# Fitting a minibinder to a riboflavin kinase/FMN adenylyltransferase

A surface that mixes charged side chains, exposed backbone and small nonpolar patches poses a chemical problem: a binder must make up for the water it displaces from each polar group while still fitting the shape. Here that surface belongs to the bifunctional riboflavin kinase/FMN adenylyltransferase from Labrys, and the binder has 72 residues.

Target sequence: MAWTQPIQHEQWQPAGHGGLRHVADCLPAGDPDRGAVLLLGNFDGFHRGHQALLDAAEIIAGEDLPIAMMSCEPHPRSFFCATDSPFRLTTPATKARRFGALGLDYVFSPTFDAAFASLTPAEFARKILKQALGISHVVTGDDFRFGRSRAGDAGLLAHLGRSLGFGVTCVQEVSANAQRCSSSQVRAFLRAGDLRAANALLGTPWLAEIAPSGSRLALSPLLCRPPAGLYLCRTDSGLRRLHLAADGVIASDRGAPLAPGLLRFLDRLA

Starting binder: GPDVKLTVTFELDADLKLRVIMEVTVDGELVAEFDVVLDLGNDDPGVIRQQEDDAERQLRYFQRTHKRLKRQ

Predicted starting complex, target first:
Amino acid sequence: MAWTQPIQHEQWQPAGHGGLRHVADCLPAGDPDRGAVLLLGNFDGFHRGHQALLDAAEIIAGEDLPIAMMSCEPHPRSFFCATDSPFRLTTPATKARRFGALGLDYVFSPTFDAAFASLTPAEFARKILKQALGISHVVTGDDFRFGRSRAGDAGLLAHLGRSLGFGVTCVQEVSANAQRCSSSQVRAFLRAGDLRAANALLGTPWLAEIAPSGSRLALSPLLCRPPAGLYLCRTDSGLRRLHLAADGVIASDRGAPLAPGLLRFLDRLA
Amino acid sequence: GPDVKLTVTFELDADLKLRVIMEVTVDGELVAEFDVVLDLGNDDPGVIRQQEDDAERQLRYFQRTHKRLKRQ
């Protein structure tokens, strides 16, 4: 059997189970989600700086336009730097949980592969933003880069939008607790074990994923790791005190056995 | 009809931090979430204003999600 037209419908299904719509490639002609205000950026962790982009998008969209976000897998840094140390604030699973809580109409979730990475800024704007999605407005941060060789910035995007028929709004840097809101700063606080500071920049407790690692459970190997210690965490079943080892193994010393899944890191107890 | 459930959880720790979680599930699937931490022991007007802004933002997210669900 030869694969010639790989049209898959699962990414086009509205969340018939009430969840957030994911779009892998395009929206059909006439789709009510065309004309959206699109958030462009690296939304790892969705910290307060990213929340400012969504605030701007809400103002632009009003009650009339859909709001969408682009989020790729794999993470572009992982694509280019396969041997990098664990750096992510999110996994695909924690992104799904976090983005589902933002009031978005859809997430554009393309696979970040060689073909996608090779799009020039002009090709990205025309083929993706205009043709595939029908975007009416883009909101991005002042440090966002896109397209092959990271040649695109907000200024170039605004120029392309004037010819293609979409607007662009660039949102300036945000601080919280006198700290610049960035994924790098959140990672620094997590690596220091300062969950209160990290969570202040995130605006919500850090959401992490744990999964089987041999006969034990561990933080996802994708995630930036806090130091070994005792942490107050919340699962879907309640508050837990969990021991985190230096290698990412995580366990509870009392109560019900810990299960794989998602949890929030609230504070470091020791 | 679908099984729609609203869960509201309050947690207060020894440092007087109150966590308020509201979740809506439809047939067991989480479709909307409101999750904020209020520092009840802090009278700093800047901290209070940030908490209010966080709550208002999450309420807008919750309202937009609810509106989408009604459309379905």
């Amino acid at each position: 059997m030869a694969w010639t037209q790989p049209i898959q419908h699962e990414q086009w299904q509205p969340a018939g189970h009430g969840g957030l719509r994911h779009v892998a490639d395009c929206l059909p002609a006439g789709d009510p989600d065309r004309g959206a205000v699109l958030l462009l950026g690296n939304f790892d962790g969705f910290h307060r700086g990213h929340q400012a982009l969504l605030d701007a998008a809400e103002i632009i969209a009003g009650e009339d336009l859909p709001i969408a976000m682009m989020s790729c897998e794999p993470h572009p840094r992982s694509f280019f730097c396969a041997t990098d140390s664990p750096f992510r604030l999110t996994t695909p699973a924690t992104k799904a949980r976090r983005f589902g809580a933002l009031g978005l109409d859809y997430v554009f979730s393309p696979t970040f592969d060689a073909a996608f990475a090779s799009l020039t800024p002009a090709e990205f704007a025309r083929k993706i933003l205009k043709q595939a999605l029908g975007i009416s407005h883009v909101v991005t941060g002042d440090d966002f880069r896109f397209g092959r060789s990271r040649a695109g910035d907000a200024g170039l995007l605004a120029h392309l939008g004037r010819s293609l028929g979409f607007g662009v709004t660039c949102v300036q840097e945000v601080s919280a607790n006198a700290q610049r809101c960035s994924s790098s700063q959140v990672r620094a606080f997590l690596r220091a074990g300062d969950l209160r500071a990290a969570n202040a920049l995130l605006g919500t407790p850090w959401l992490a994923e744990i999964a089987p690692s041999g006969s034990r459970l561990a933080l996802s190997p994708l995630l930036c790791r806090p130091p070994a210690g005792l942490y107050l965490c919340r699962t879907d079943s309640g508050l837990r005190r969990l021991h985190l080892a230096a290698d990412g193994v995580i366990a509870s010393d009392r109560g019900a056995p810990l299960a794989p899944g998602l949890l929030r890191f609230l504070d470091r107890l020791a | 009809g679908p099984d729609v459930k609203l869960t509201v959880t309050f947690e207060l720790d020894a440092d007087l931090k109150l966590r308020v979680i509201m979740e809506v599930t439809v047939d067991g699937e989480l479709v909307a979430e409101f999750d904020v931490v209020l520092d009840l022991g802090n009278d700093d007007p800047g901290v209070i204003r940030q908490q209010e802004d966080d709550a208002e933002r999450q309420l807008r997210y919750f309202q937009r999600t609810h509106k989408r669900l009604k459309r379905q």

At the start, the binder's three strands face target residues including R97, R234 and R264, while its helix runs past target R48, D55, L102 and D105. Each candidate is compared with the template, meaning the best design so far, from which it is made. All structures and outcomes come from computation rather than experiment.

## F34E

Problem: Tag the predicted binding of F34E as better, worse or a tie.

Solution: Better, by a wide margin. On binder strand 3, F34 has no stable partner. E34 forms salt bridges with target R98 and R264, and both hydrogen-bonds to and rests against target T204. Nearby, binder E33 gains a salt bridge with target R97, and binder V31 a backbone hydrogen bond with target G18. A carboxylate seems to suit the two arginines far better than a ring does. F34E is carried forward.

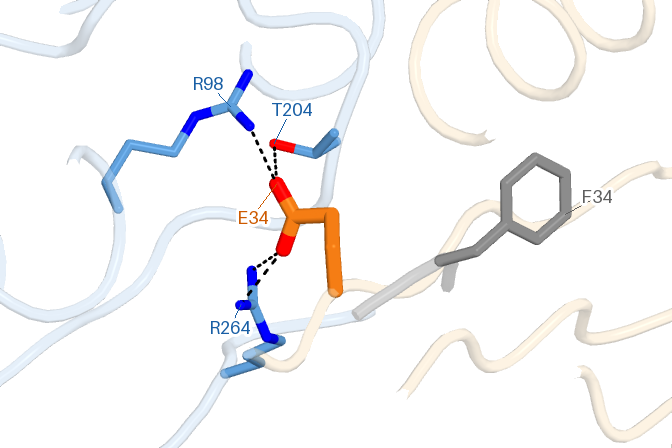
F34E beside target R98, T204 and R264, with the old side chain gray, the new one orange and target residues blue. These views use one predicted model apiece and draw its polar contacts as dashes; a bond that most other predictions lack is treated as absent in the text.

## E33R

Problem: Is E33R predicted to bind worse than the template?

Solution: Yes, far worse. On strand 3, E33 pairs with target R97 and R264, whereas R33 lies against target W12 in a shifted pose. Binder E34 also loses its bridge to target R98. Reversing the charge probably turns attraction to the arginines into repulsion. The template stands.

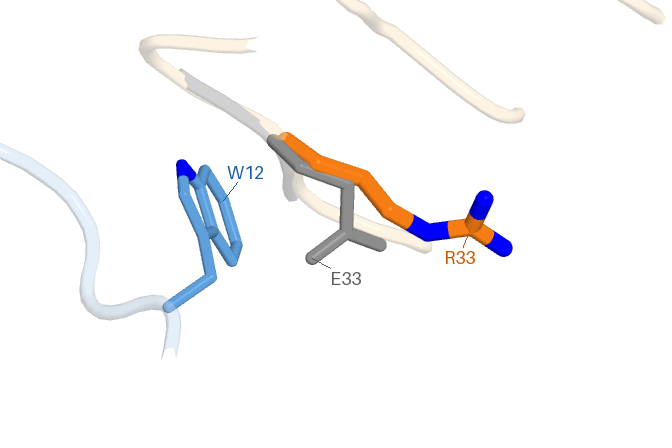
E33R with target W12, the old binder overlaid on the new pose.

## E34W

Problem: For modelled binding, is E34W an upgrade or a downgrade?

Solution: A large downgrade. W34 sits against target A101 and hydrogen-bonds to its backbone, but gives up the links to target R98, R264 and T204. Bulk apparently cannot replace charge pairing here, and E34 stays.

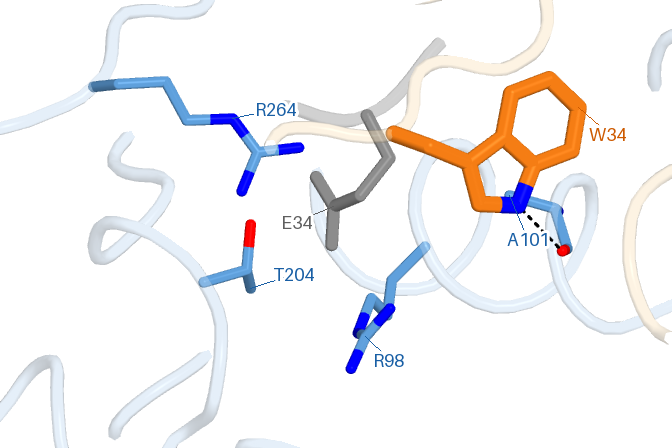
E34W among target R98, A101, T204 and R264.

## E34L

Problem: Would E34L be expected to outcompete the template for the target?

Solution: No, it is predicted to lose heavily. Leucine is near glutamate in size, yet it finds no lasting contact, both salt bridges disappear and the pose moves. This suggests that the missing carboxylate matters more than size. The template is kept.

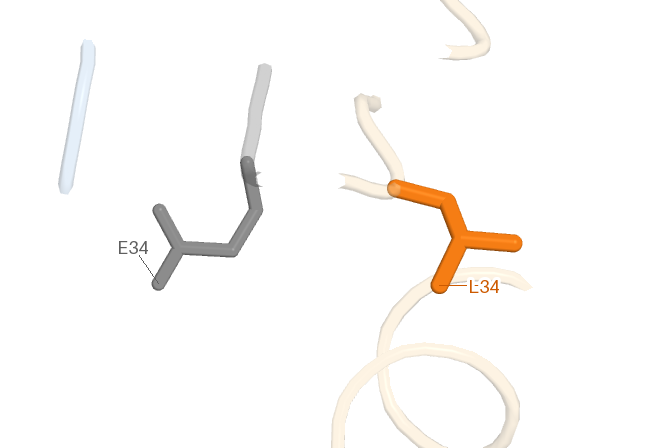
E34L, with no target residue near enough to be drawn.

## V31K+A32K+E34S

Problem: Would V31K+A32K+E34S be preferred over the template for engaging the target?

Solution: No, the template is predicted to bind far better. These strand 3 positions had touched target G18, A101 and the R98/R264 pair, respectively. In a different pose, K31 only grazes target H17, while K32 and S34 hold nothing steadily. Adding two positive charges and removing an acid near arginines is plausibly unfavorable, though the blame cannot be apportioned. None is retained.

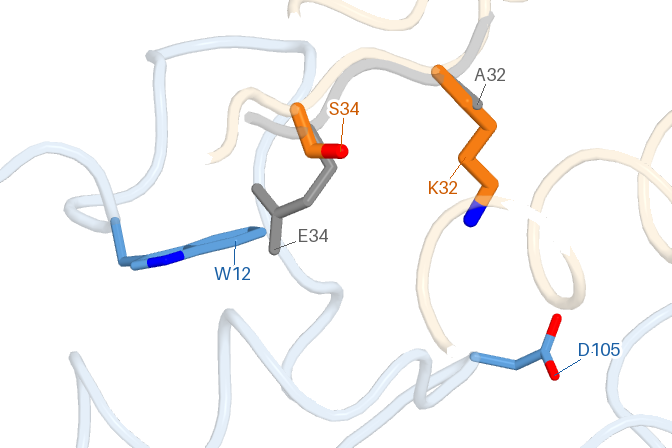
E34S and A32K with target W12 and D105, the old binder overlaid on the new pose.

## E34A

Problem: Better, worse or tie: which describes the computed binding of E34A?

Solution: Worse, and greatly so. Alanine merely brushes target R264, where glutamate bridged two arginines. Small, medium and large uncharged side chains all fall short, which points to the acid itself. E34 remains.

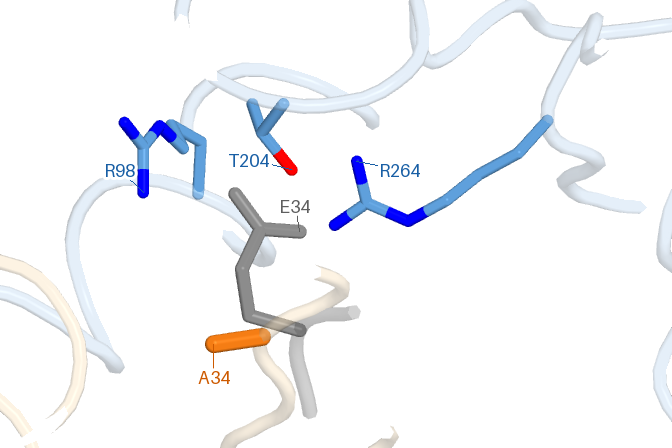
E34A with target R98, T204 and R264.

## D35Y+F62W+R68Y

Problem: Is D35Y+F62W+R68Y expected to bind worse than the template?

Solution: No, they are predicted to be comparable. On strand 3, Y35 exchanges salt bridges with target R234 and R264 for packing against them. On the helix, W62 loses the contact F62 had with target A101. Y68 hydrogen-bonds to the backbone of target G19 and R21, where R68 reached that of G18, G19 and L104. The pose shifts, and binder E34 loses its bridge to target R264. Gains and losses may cancel, and the template is unchanged.

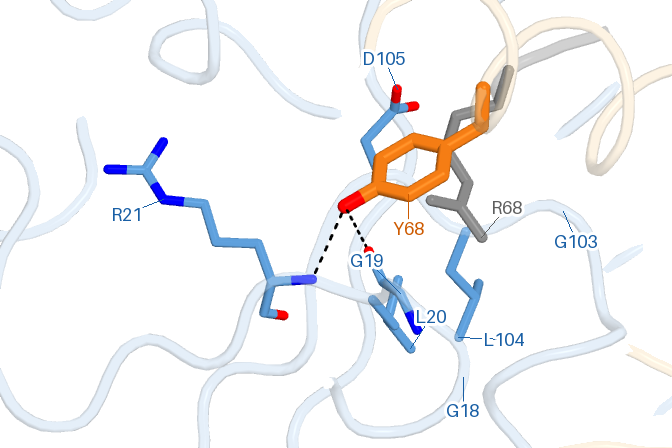
R68Y with target G18, G19, L20, R21, L104 and D105.

## V36T

Problem: Is V36T an upgrade or a downgrade in predicted binding?

Solution: A steep downgrade. On strand 3, V36 only skims target G203 and T204, and T36 has no consistent contact. Binder V31 loses its hold on target G18, and binder E34 its packing with target T204. These small changes do not readily explain so large a drop; perhaps the hydroxyl disturbs the binder's own packing. V36 stays.

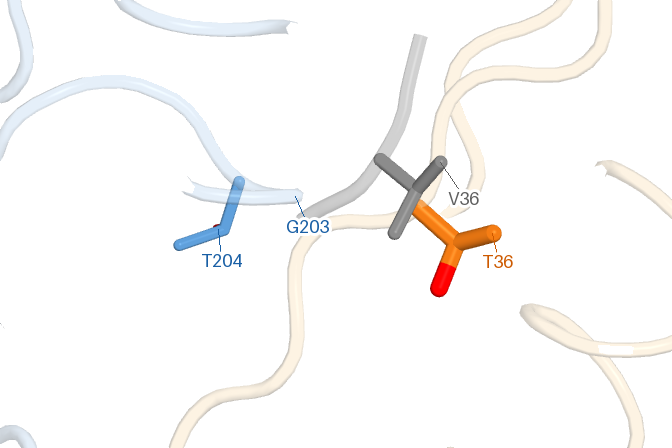
V36T near target G203 and T204.

## Y61R

Problem: Would Y61R outcompete the template in the models?

Solution: No, it is expected to lose. On the helix, Y61 lies against target Q51, L54 and L102 and hydrogen-bonds to target D55. R61 still touches both leucines and adds salt bridges with target D55 and E58, so the contacts alone do not explain the loss. A ring may cover the leucines better than a flexible, charged chain. Y61 is retained.

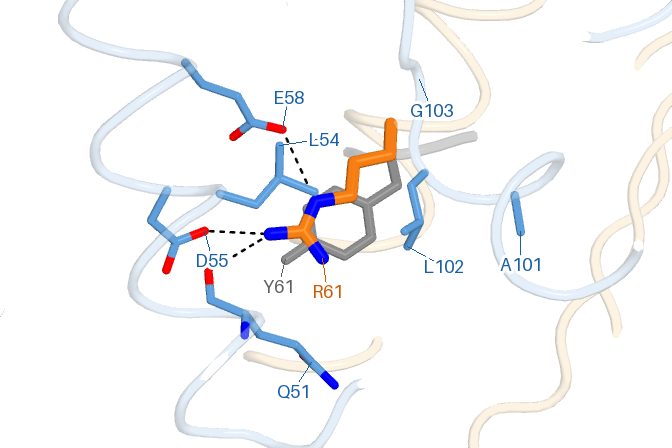
Y61R with target Q51, L54, D55, E58 and L102.

## Q50F

Problem: For engaging the target, would Q50F be preferred over the template?

Solution: No, modelled binding strongly favors the template. On the helix, Q50 rests against target R48, but with F50 the binder cannot be placed reliably. A rigid nonpolar ring may suit this polar spot poorly, though no dependable contacts support that guess. Q50 stays.

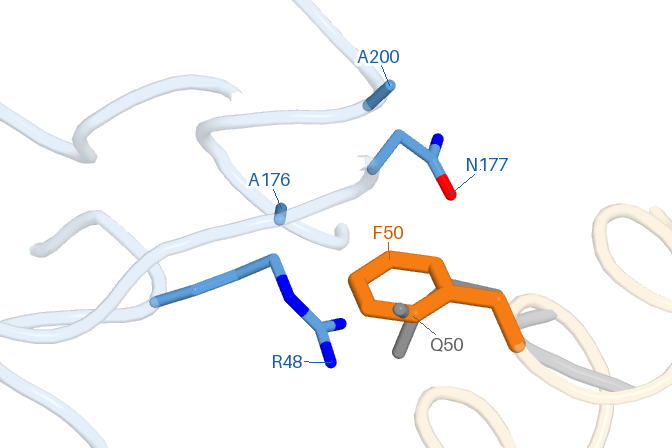
Q50F laid onto the template's pose, with target R48, A176, N177 and A200.

## D35E

Problem: Tag D35E as better, worse or a tie in predicted binding.

Solution: Better. On strand 3, D35 forms salt bridges with target R234 and R264. E35 keeps only the first, but now also packs against R234 while still touching target P205. The extra methylene may allow a closer fit with the same charge. Binder V31 loses its hydrogen bond to target G18, as in several losing candidates, so that loss alone seems not to be decisive. D35E joins the template.

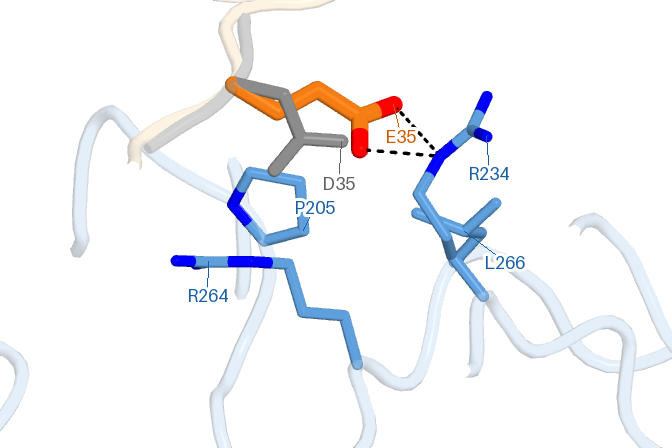
D35E with target P205, R234, R264 and L266.

## R19Y

Problem: Is the computed binding of R19Y worse than the template's?

Solution: No, it is predicted to be better. On strand 2, R19 touches target L239 but holds a positive charge near target R234. Y19 lies against both target L239 and L266. Relief of repulsion and better cover of the leucines probably both help. R19Y is carried forward.

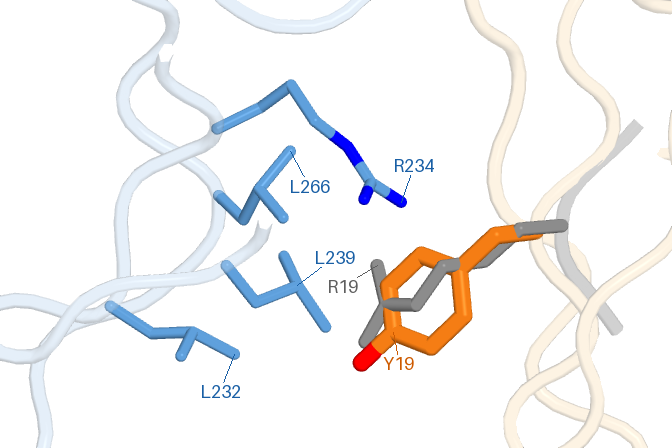
R19Y with target L232, R234, L239 and L266.

## D54P+Y61R+F62R

Problem: Does D54P+Y61R+F62R upgrade or downgrade expected binding?

Solution: It is a severe predicted downgrade. In the template's helix, D54 pairs with target R48, Y61 covers target L54 and L102, and F62 touches target A101. The candidate yields no trustworthy pose, so its contacts are unknown. Proline may distort the helix, and Y61R was already unfavorable alone, but the effects cannot be separated. The template holds.

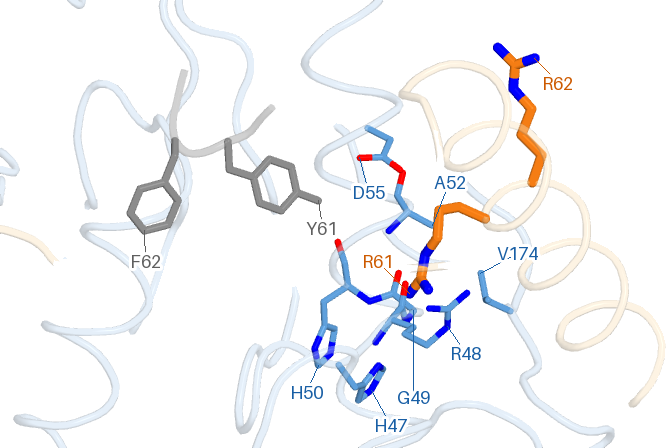
Y61R and F62R laid onto the template's pose, with target residues including H47, R48, A52 and D55.

## E34Y+Q50H+Y61K

Problem: Would E34Y+Q50H+Y61K be expected to outcompete the template?

Solution: No, it is predicted to trail far behind. In a shifted pose, Y34 touches target A101 instead of bridging target R98 and R264. H50 hydrogen-bonds to target R48, where Q50 packed. K61 loses target L54 and brings its charge near target R98. The result fits the earlier losses at binder positions 34 and 61 without isolating either. All three are dropped.

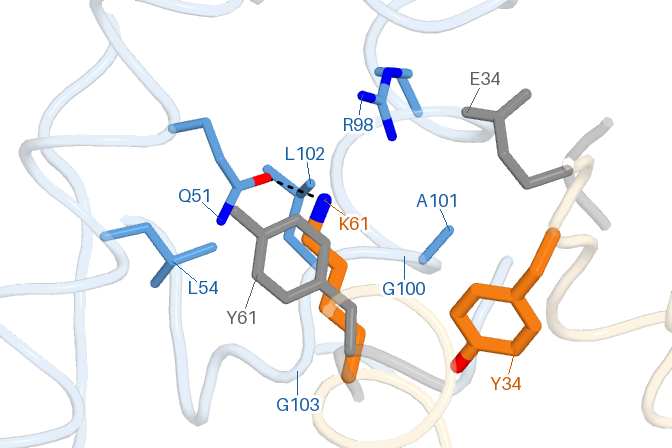
Y61K and E34Y with target Q51, L54, R98, A101 and L102.

## V31T+E33D+F62M

Problem: Would V31T+E33D+F62M be preferred over the template for engaging the target?

Solution: Yes, it is predicted to bind better. On strand 3, T31 keeps valine's contact with target G18 and restores the backbone hydrogen bond, while D33 preserves the bridges to target R97 and R264. On the helix, M62 touches target A101 as F62 did. Elsewhere, binder K17 gains a salt bridge with target D267. The mutations may refine the fit while conserving the chemistry, but none can be credited alone. All three are kept.

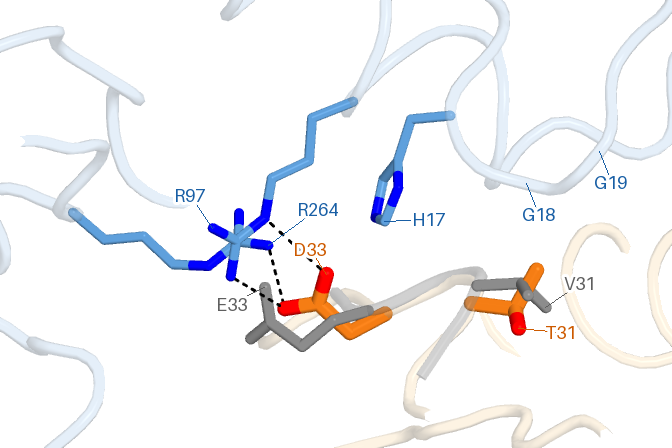
E33D and V31T with target H17, G18, G19, R97 and R264.

## The resulting design

The best design carries R19Y+V31T+E33D+F34E+D35E+F62M. Its interface is modelled confidently, and it is predicted to bind far better than the start.

Final binder: GPDVKLTVTFELDADLKLYVIMEVTVDGELTADEEVVLDLGNDDPGVIRQQEDDAERQLRYMQRTHKRLKRQ

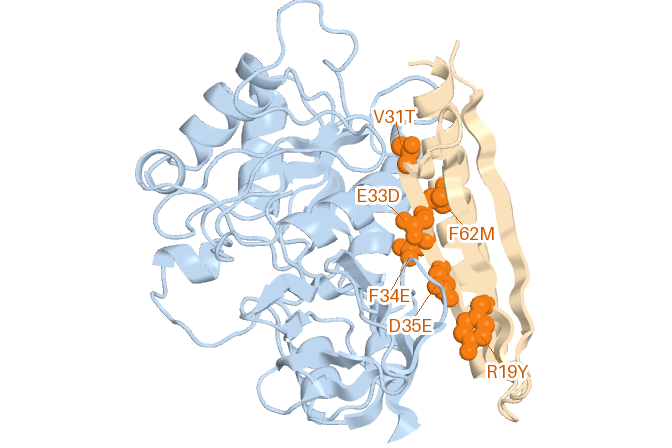
The final complex, with the target pale blue, the binder pale orange and side chains that differ from the start as orange spheres.

## What this target wants

Above all, the predictions favor an acidic strand 3 facing target R97, R98, R234 and R264: aspartate or glutamate at binder position 33, and glutamate at 34 and 35. They also favor tyrosines at binder positions 19 and 61, each covering target leucines. Binder V36 and Q50 are best kept, while threonine at 31 and methionine at 62 are supported only in combination with D33.

The predictions disfavor positive charge beside the target's arginines, uncharged residues at binder position 34, threonine at 36 and phenylalanine at 50. They also caution against replacing the ring of binder Y61 with a basic side chain, even when the exchange adds salt bridges.